User: A tryptophan sits among leucines and charged side chains on a mostly helical patch of my target, a predicted nucleic acid-binding protein with a PIN domain, from Moorellaceae. I have a 65-residue minibinder to edit against it.

The target sequence, possibly one domain of the protein: MIKENGNTQIVAVTLDSWAILAWLQGEKAGKLVKSLIAWCNGEGEILKEIQLLLGDTSEPPRLYLNLINLGEIFYILGRRQGEKAAQEVVNRLYLSPLEIIPVTEELVIRAAKLKIKYPLAYADAFAVATAQVTNSALLTGDPELKDIKEVRILWLQ

The starting binder: MSEEEIAIALYKALMKKLEELEDSDVDDDDDKKKKKEIEDIVFQQKAIVFAYLAMNGLLGKLPDN

Here is the predicted structure of the unmutated complex.
């Protein structure tokens, strides 16, 4: 049932490695991620592009990142710039508004069921599973997730 | 220069310093220890600047390590 204002507000968002790396690397798609992180960190009022993505809201959403996806960010940065640089970035992510979601047995089984159904990379399956257990939308631009039906996907351009 | 431009320039200077240290040959054990200590400091400074640039979405402006 649609509310009178015509919007369902998104109050929680899971990000995957694709979204975080787009932000950190300054890709076009990452500008929205950067703005979302900044808003959740108390920087000003909601921007119109974020309102279009999340619906009409005055409160920032909760933001999630699964530990498997954090590990993927670590090794991608580490291979390029060394382990010390990767560790410093991870330290900053732990201080950000992102809530780091641990690997639980529930997440492992949910991710495994997704891999039975879809040809997903393992880290992608955990991103979807995290959105399931947190009842959040998944923010990504990864085209490998195009067929996923288990969670609402917010597409980065 | 903006704060971000200064940070990019600093990162590149730290990379150059590490290249200079890695290219130098030193003979005695005291000089090797001092070189290692300087390398560790420069690596840590570079890592800190890298993380600042990352959080500002600027890693795409950096050369590879």
């Amino acid at each position: 049932m649609i509310k009178e204002n015509g919007n369902t507000q998104i109050v929680a968002v899971t990000l995957d490695s694709w979204a975080i790396l787009a932000w950190l690397q300054g890709e076009k798609a990452g500008k929205l991620v950067k703005s979302l992180i900044a808003w959740c960190n108390g920087e000003g009022e909601i921007l119109k592009e974020i309102q279009l993505l999340l619906g009409d809201t005055s409160e920032p959403p909760r933001l999630y990142l699964n530990l498997i996806n954090l590990g993927e960010i670590f090794y991608i940065l580490g291979r390029r710039q060394g382990e010390k640089a990767a560790q410093e970035v991870v330290n900053r992510l732990y201080l950000s508004p992102l809530e780091i979601i641990p690997v639980t047995e529930e997440l492992v089984i949910r991710a495994a069921k997704l891999k039975i159904k879809y040809p997903l990379a393992y880290a992608d399956a955990f991103a979807v599973a995290t959105a399931q257990v947190t009842n959040s939308a998944l923010l990504t631009g990864d085209p490998e997730l195009k067929d996923i039906k288990e969670v609402r996907i917010l597409w980065l351009q | 220069m903006s704060e971000e431009e200064i940070a990019i320039a600093l990162y590149k200077a730290l990379m150059k310093k590490l290249e200079e240290l890695e290219d130098s040959d030193v003979d005695d054990d005291d000089d090797k220890k001092k070189k290692k200590e300087i390398e560790d400091i420069v690596f840590q400074q570079k890592a800190i600047v890298f993380a600042y640039l990352a959080m500002n979405g600027l890693l795409g402006k950096l050369p590879d390590n």

Advisor: The structures here are computed, so every effect on binding is a prediction, not a measurement. That tryptophan is target W23, which meets M55 on the binder's second helix. The same helix lies along target A85, E88 and V89, and the loop after it hydrogen-bonds to the backbone of target L24, Q25 and G26. Each design is compared with the best so far, the reference, initially your starting binder.

User: Would Y52M with L58Y make a stronger or a weaker candidate?

Advisor: Far weaker, by prediction. In the reference, binder Y52 on the second helix grazes target R92, and loop residue L58 bonds backbone to backbone with target L24. The edited binder has no reliable placement, so contacts cannot show which edit is responsible.

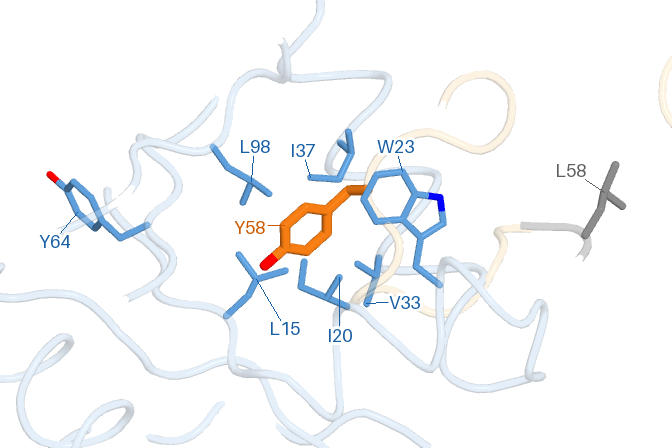
L58Y is overlaid on the reference pose near target W23, V33 and I37, with the old side chain gray, the new one orange and target residues blue. Here and below, any dashes link polar atoms that lie close in one sampled model; the description keeps to bonds found in a majority of the models.

User: Can I order F50V, N56R and L58M together without worrying about losing binding?

Advisor: No, predicted binding drops sharply, and no dependable complex emerges. Binder F50 rests against target Q81, A85 and V89, which a small valine may cover poorly. Binder N56 has a backbone hydrogen bond to target K34, where arginine could bring charge repulsion. Neither explanation is separable from the loop edit.

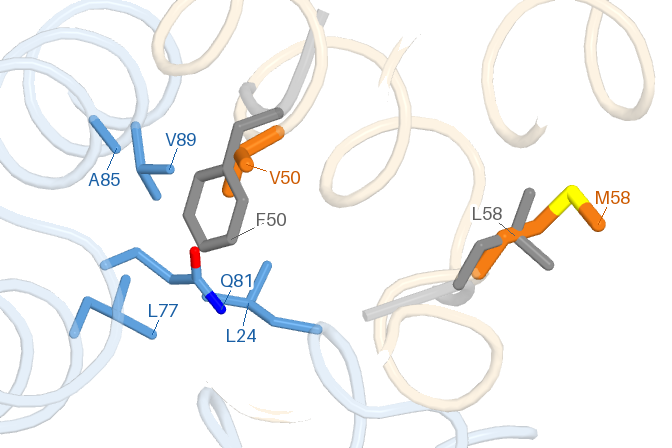
F50V and L58M are overlaid on the reference pose beside target L24, Q81, A85 and V89.

User: Give a verdict on A47N, M55V and L59S: tighter, looser or the same?

Advisor: Much looser in the prediction, with no settled docking. All three original side chains touch the target: A47 at target K84 and A85, M55 at target W23, R92 and L93, and L59 at target L24 and Q25. Polar or shorter replacements plausibly disrupt that packing.

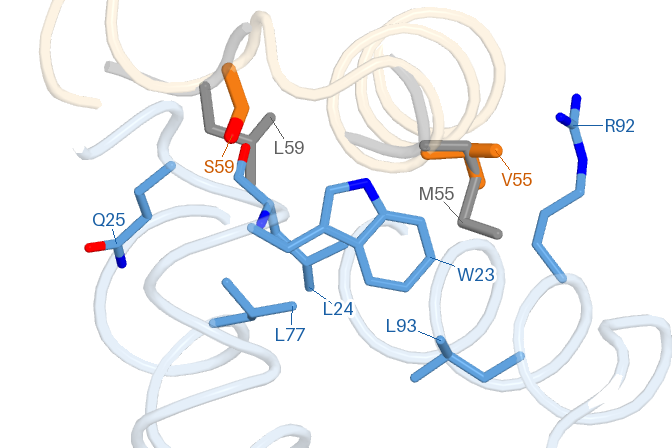
M55V and L59S are superimposed on the reference pose with target W23, L24, Q25 and L93.

User: True or false: with Y52H and L58E, the binder no longer binds as well as the reference.

Advisor: False; it is expected to bind about as well. Binder H52 still grazes target R92, and E58 keeps the bond to target L24, which uses backbone atoms and so need not depend on leucine. The reference stays.

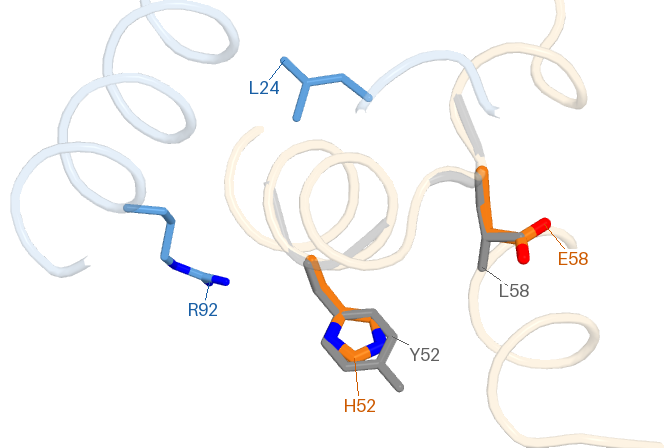
L58E and Y52H appear with target L24 and R92.

User: Would M55W, G57E and N65T tighten or loosen the grip?

Advisor: Loosen it greatly, the prediction says, leaving no trustworthy pose. Tryptophan may be too bulky where binder M55 fits against target W23 and L93. Binder G57 bonds to the backbone of target G26, perhaps using a bend that glycine makes easily. The binder's terminal N65 only brushes target R80 and Q81.

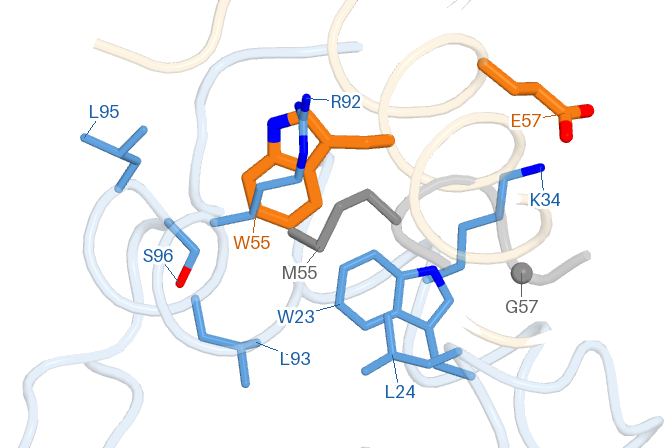
M55W and G57E appear with target W23, K34, R92 and L93.

User: Is a design with N56E and L59M a stronger or a weaker candidate?

Advisor: Stronger, as modelled. Binder E56 keeps the backbone bond to target K34 and adds a salt bridge to its positive side chain. Binder M59 retains leucine's contacts and also reaches the hydrophobic target L77, although binder L58 loses its bond to target L24. Either edit could explain the gain, and both enter the reference.

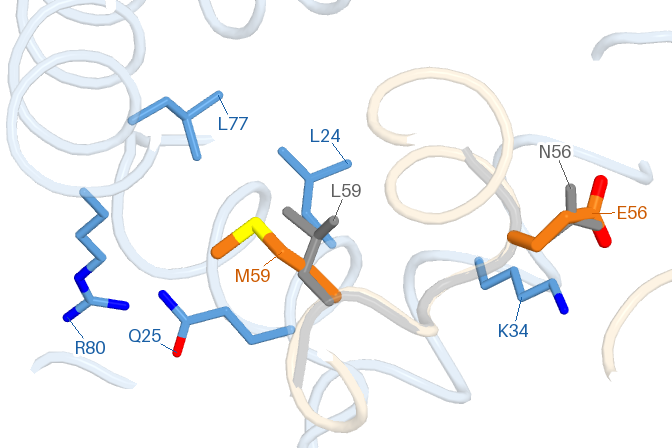
L59M and N56E are shown with target L24, Q25, K34 and L77.

User: Can I order Y52F with P63R and expect to keep binding?

Advisor: No, computed binding falls steeply. Binder F52 skims target R92 as tyrosine does. In the binder's tail, however, P63 has a backbone bond to target Q81, whereas R63 finds no lasting contact, and the binder shifts position. Proline's rigidity may hold the tail in place, though its role is not isolated.

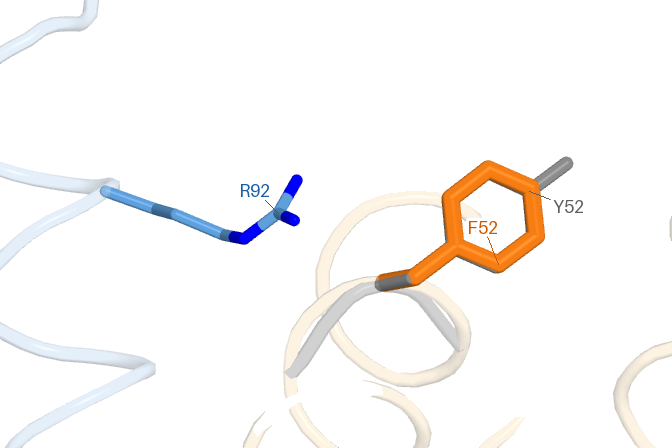
Y52F is shown beside target R92.

User: What is the verdict on F43E, I48E and M59A: tighter, looser or the same?

Advisor: Tighter, by prediction. On the second helix, E43 settles against target K84, which F43 hardly reaches in the reference, and an acid plausibly suits that lysine. Binder E48 touches target E88 as isoleucine does, despite the like charges. Binder A59 gives up methionine's packing but keeps the backbone bond to target L24, while binder N65 gains a hydrogen bond to the backbone of target Q81. These mixed changes single out no cause. All three edits carry forward.

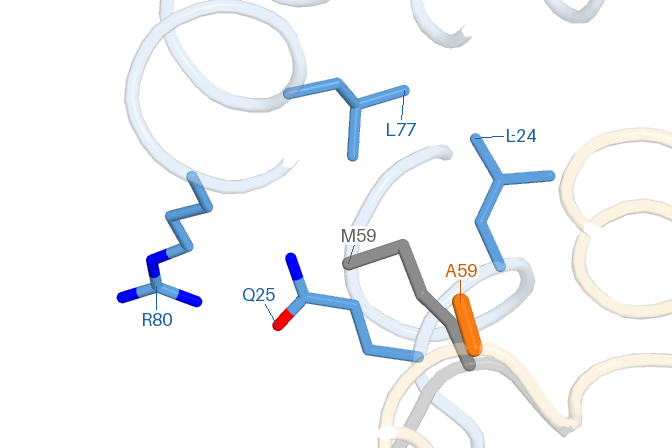
M59A is shown with target L24, Q25, L77 and R80.

User: True or false: Q44R with A51R binds less well than the reference.

Advisor: True, predicted binding is far poorer, with no credible placement. Binder Q44 hydrogen-bonds to target E88, and A51 nestles against target E88 and V89. Arginines might attract that glutamate, but there is probably too little room for one at position 51.

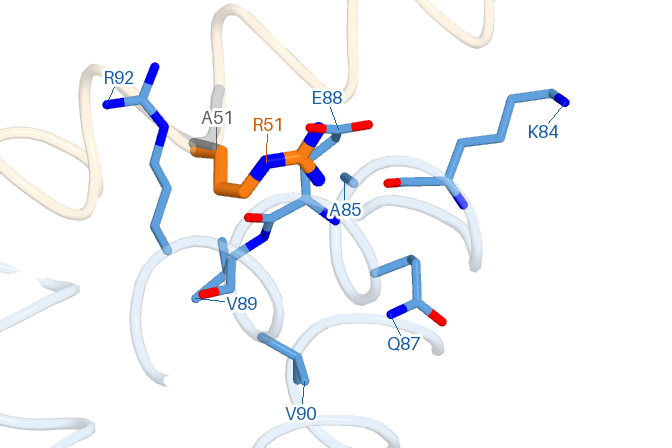
A51R is overlaid on the reference pose among target A85, E88, V89 and R92.

User: Would S2T, M15A and V26D tighten or loosen the hold?

Advisor: Neither, according to the prediction. These positions lie at the binder's beginning, in its first helix and in the following loop, and none engages the target steadily before or after. The edits are not kept.

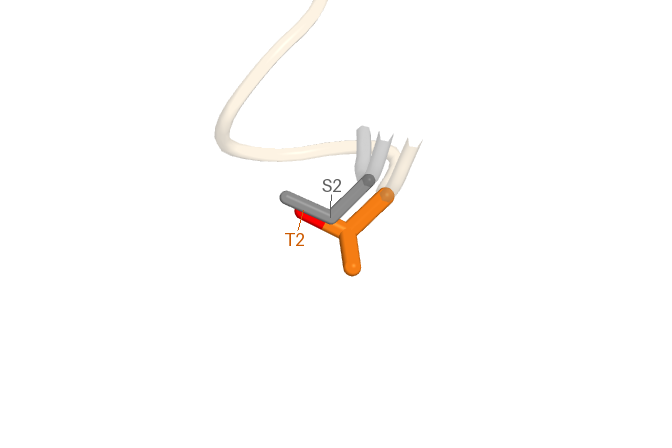
S2T is shown with no target residue near enough to draw.

User: Would E56Q with N65E be stronger or weaker?

Advisor: Neither; the modelled binding seems equivalent. Binder Q56 loses the salt bridge to target K34 but keeps the backbone bond. Binder E65 keeps asparagine's backbone bond to target R80 and its packing against target Q81, while a hydrogen bond moves from the backbone of target Q81 to G82. The salt bridge may be dispensable, or the tail may compensate. The reference stands.

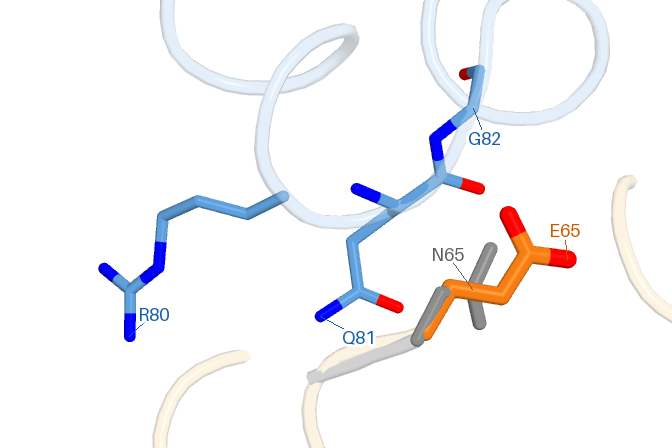
N65E appears with target R80, Q81 and G82.

User: Can I order V26D with K32E without losing binding?

Advisor: Yes, binding is expected to hold steady. Binder positions 26, in the connecting loop, and 32, early in the second helix, make no lasting target contact in either design, so the added negative charge probably matters little. Neither edit carries forward.

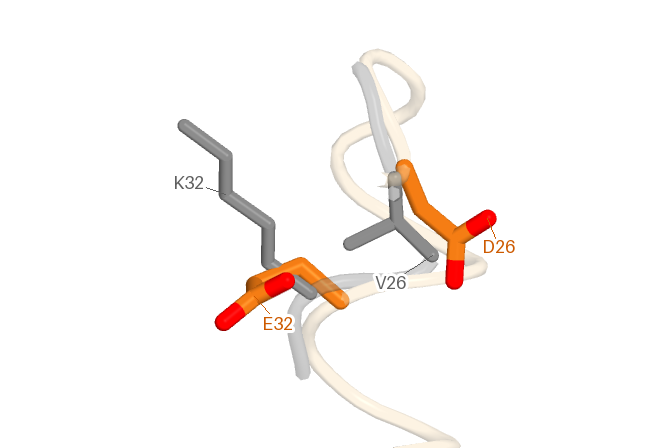
V26D and K32E appear with no target residue close enough to draw.

User: Tighter, looser or the same with F50M and G57E?

Advisor: Far looser, as computed, and without a reliable pose. Methionine removes the flat ring that binder F50 lays against target Q81, A85 and V89, and glutamate may strain the loop where G57 bonds to target G26. Both designs containing G57E fare badly, but each has other edits too.

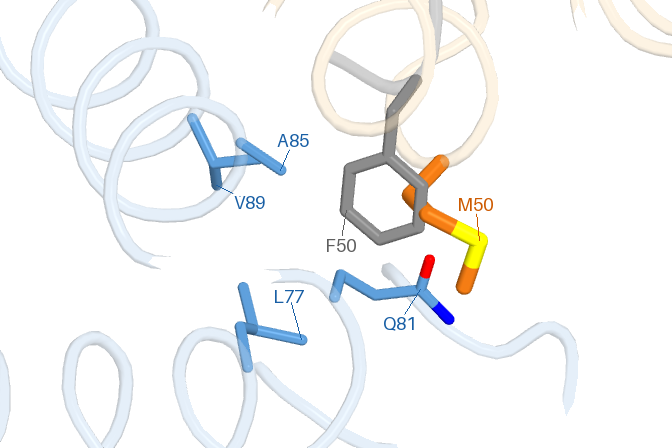
F50M is superimposed on the reference pose with target L77, Q81, A85 and V89.

User: True or false: Y11R, F50D and L58V together weaken binding.

Advisor: True, and the predicted loss is large. In the reference, Y11 on the binder's first helix hydrogen-bonds to target Q81, which binder F50 also touches. Putting a charged aspartate against the nonpolar target A85 and V89 is probably costly, but with no convincing complex, the share of each edit is unclear.

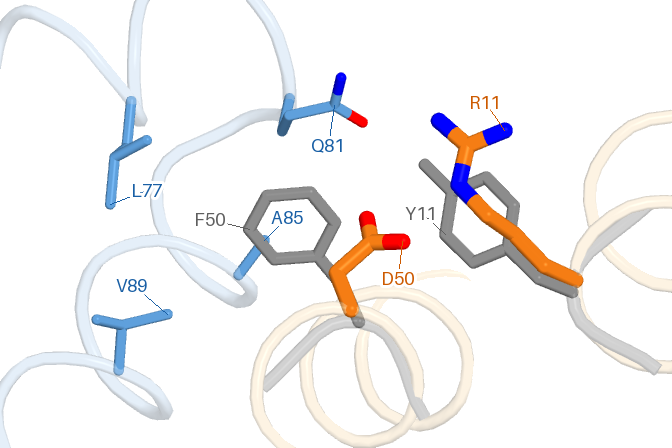
F50D and Y11R are overlaid on the reference pose near target L77, Q81, A85 and V89.

User: Would Y11F with K36A tighten or loosen the grip?

Advisor: Tighten it, the prediction suggests. Without the hydroxyl, binder F11 loses the hydrogen bond and merely brushes target Q81. Position 36 on the second helix has no steady target contact either way. Elsewhere, binder D40 gains a salt bridge with target K84, K46 a hydrogen bond to target Q81, and A59 a backbone bond to target R80. The benefit may therefore be indirect. Both edits join the reference.

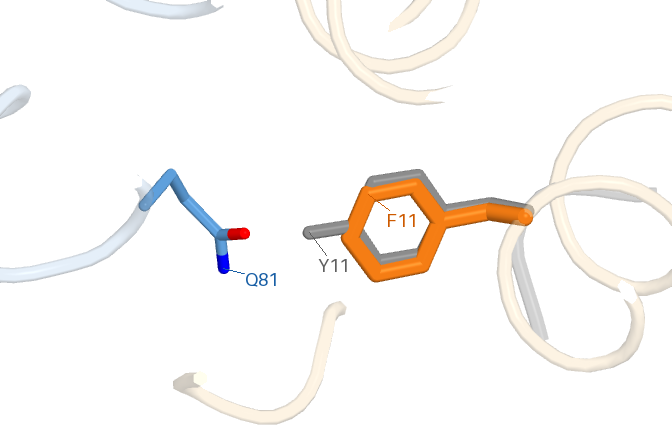
Y11F is shown beside target Q81.

User: Is F11Y with A47Y a stronger or a weaker candidate?

Advisor: Much weaker, as modelled. Binder Y11 regains its bond to target Q81, and Y47 touches target K84 and A85 as alanine does. But binder D40 and E43 lose hold of target K84, and binder K46 loses target Q81. Since earlier references accommodate Y11, crowding by the large ring at 47 is the likelier cause.

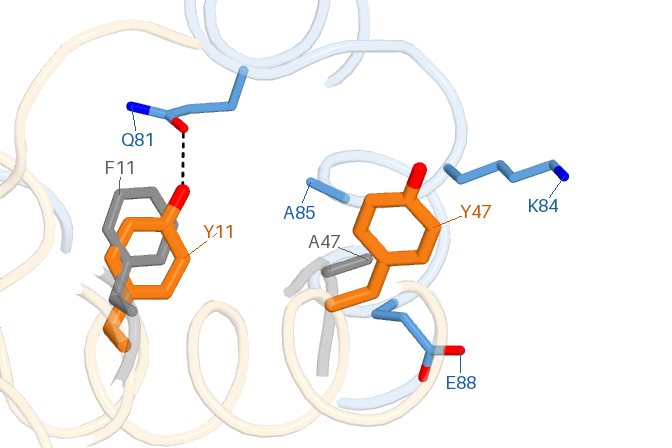
A47Y and F11Y appear with target Q81, K84, A85 and E88.

User: Can I order E43D with F50T without worrying about binding?

Advisor: No, a large drop is predicted. Binder D43 still meets target K84, and T50 touches target Q81 and A85 but, unlike phenylalanine, misses V89. Binder K46, E48 and A54 also lose their contacts with target Q81, E88 and L24, respectively. Losing the ring plausibly unsettles the helix, though E43D may contribute.

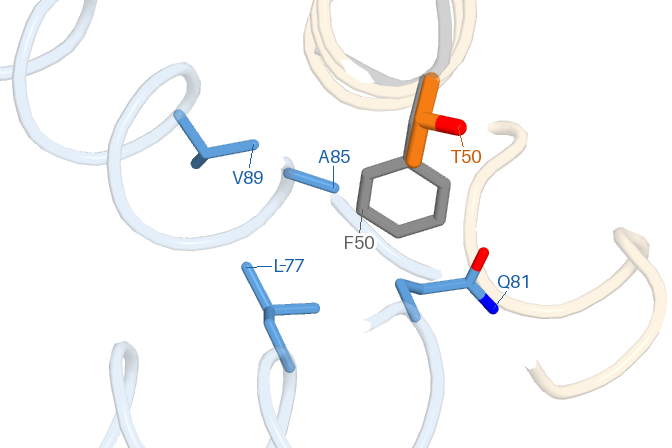
F50T is shown with target L77, Q81, A85 and V89.

User: Which design comes out best overall?

Advisor: The one carrying Y11F, K36A, F43E, I48E, N56E and L59A. Its predicted binding is far better than the starting binder's, and its interface is modelled with confidence.

Its sequence: MSEEEIAIALFKALMKKLEELEDSDVDDDDDKKKKAEIEDIVEQQKAEVFAYLAMEGLAGKLPDN

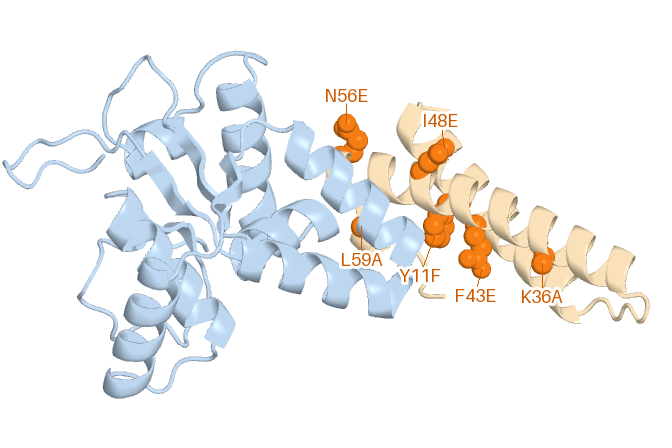
The whole final complex shows the target in pale blue and the binder in pale orange, with side chains that differ from the start as orange spheres.

User: What does this target want from a binder?

Advisor: The predictions favor a closely fitting helix with a nonpolar center: phenylalanine at binder 50 against target Q81, A85 and V89, small alanines at 47 and 51, and methionine at 55 against target W23, R92 and L93. Around it, they favor acids at binder 40 and 43 near target K84, and hydrogen bonds from Q44 and K46 to target E88 and Q81. Glutamate at 56 suits target K34, though glutamine seems acceptable.

Beyond the helix, the favored loop uses the backbone of G57, A59 and G60 to hold target L24 through G26, so position 59 needs no large side chain. The tail, including P63 and the acidic D64, meets target R80 and Q81.

The predictions argue against enlarging binder 47 or 51, or replacing F50, M55, G57 or P63. Every design combines edits, so each of these preferences remains an inference.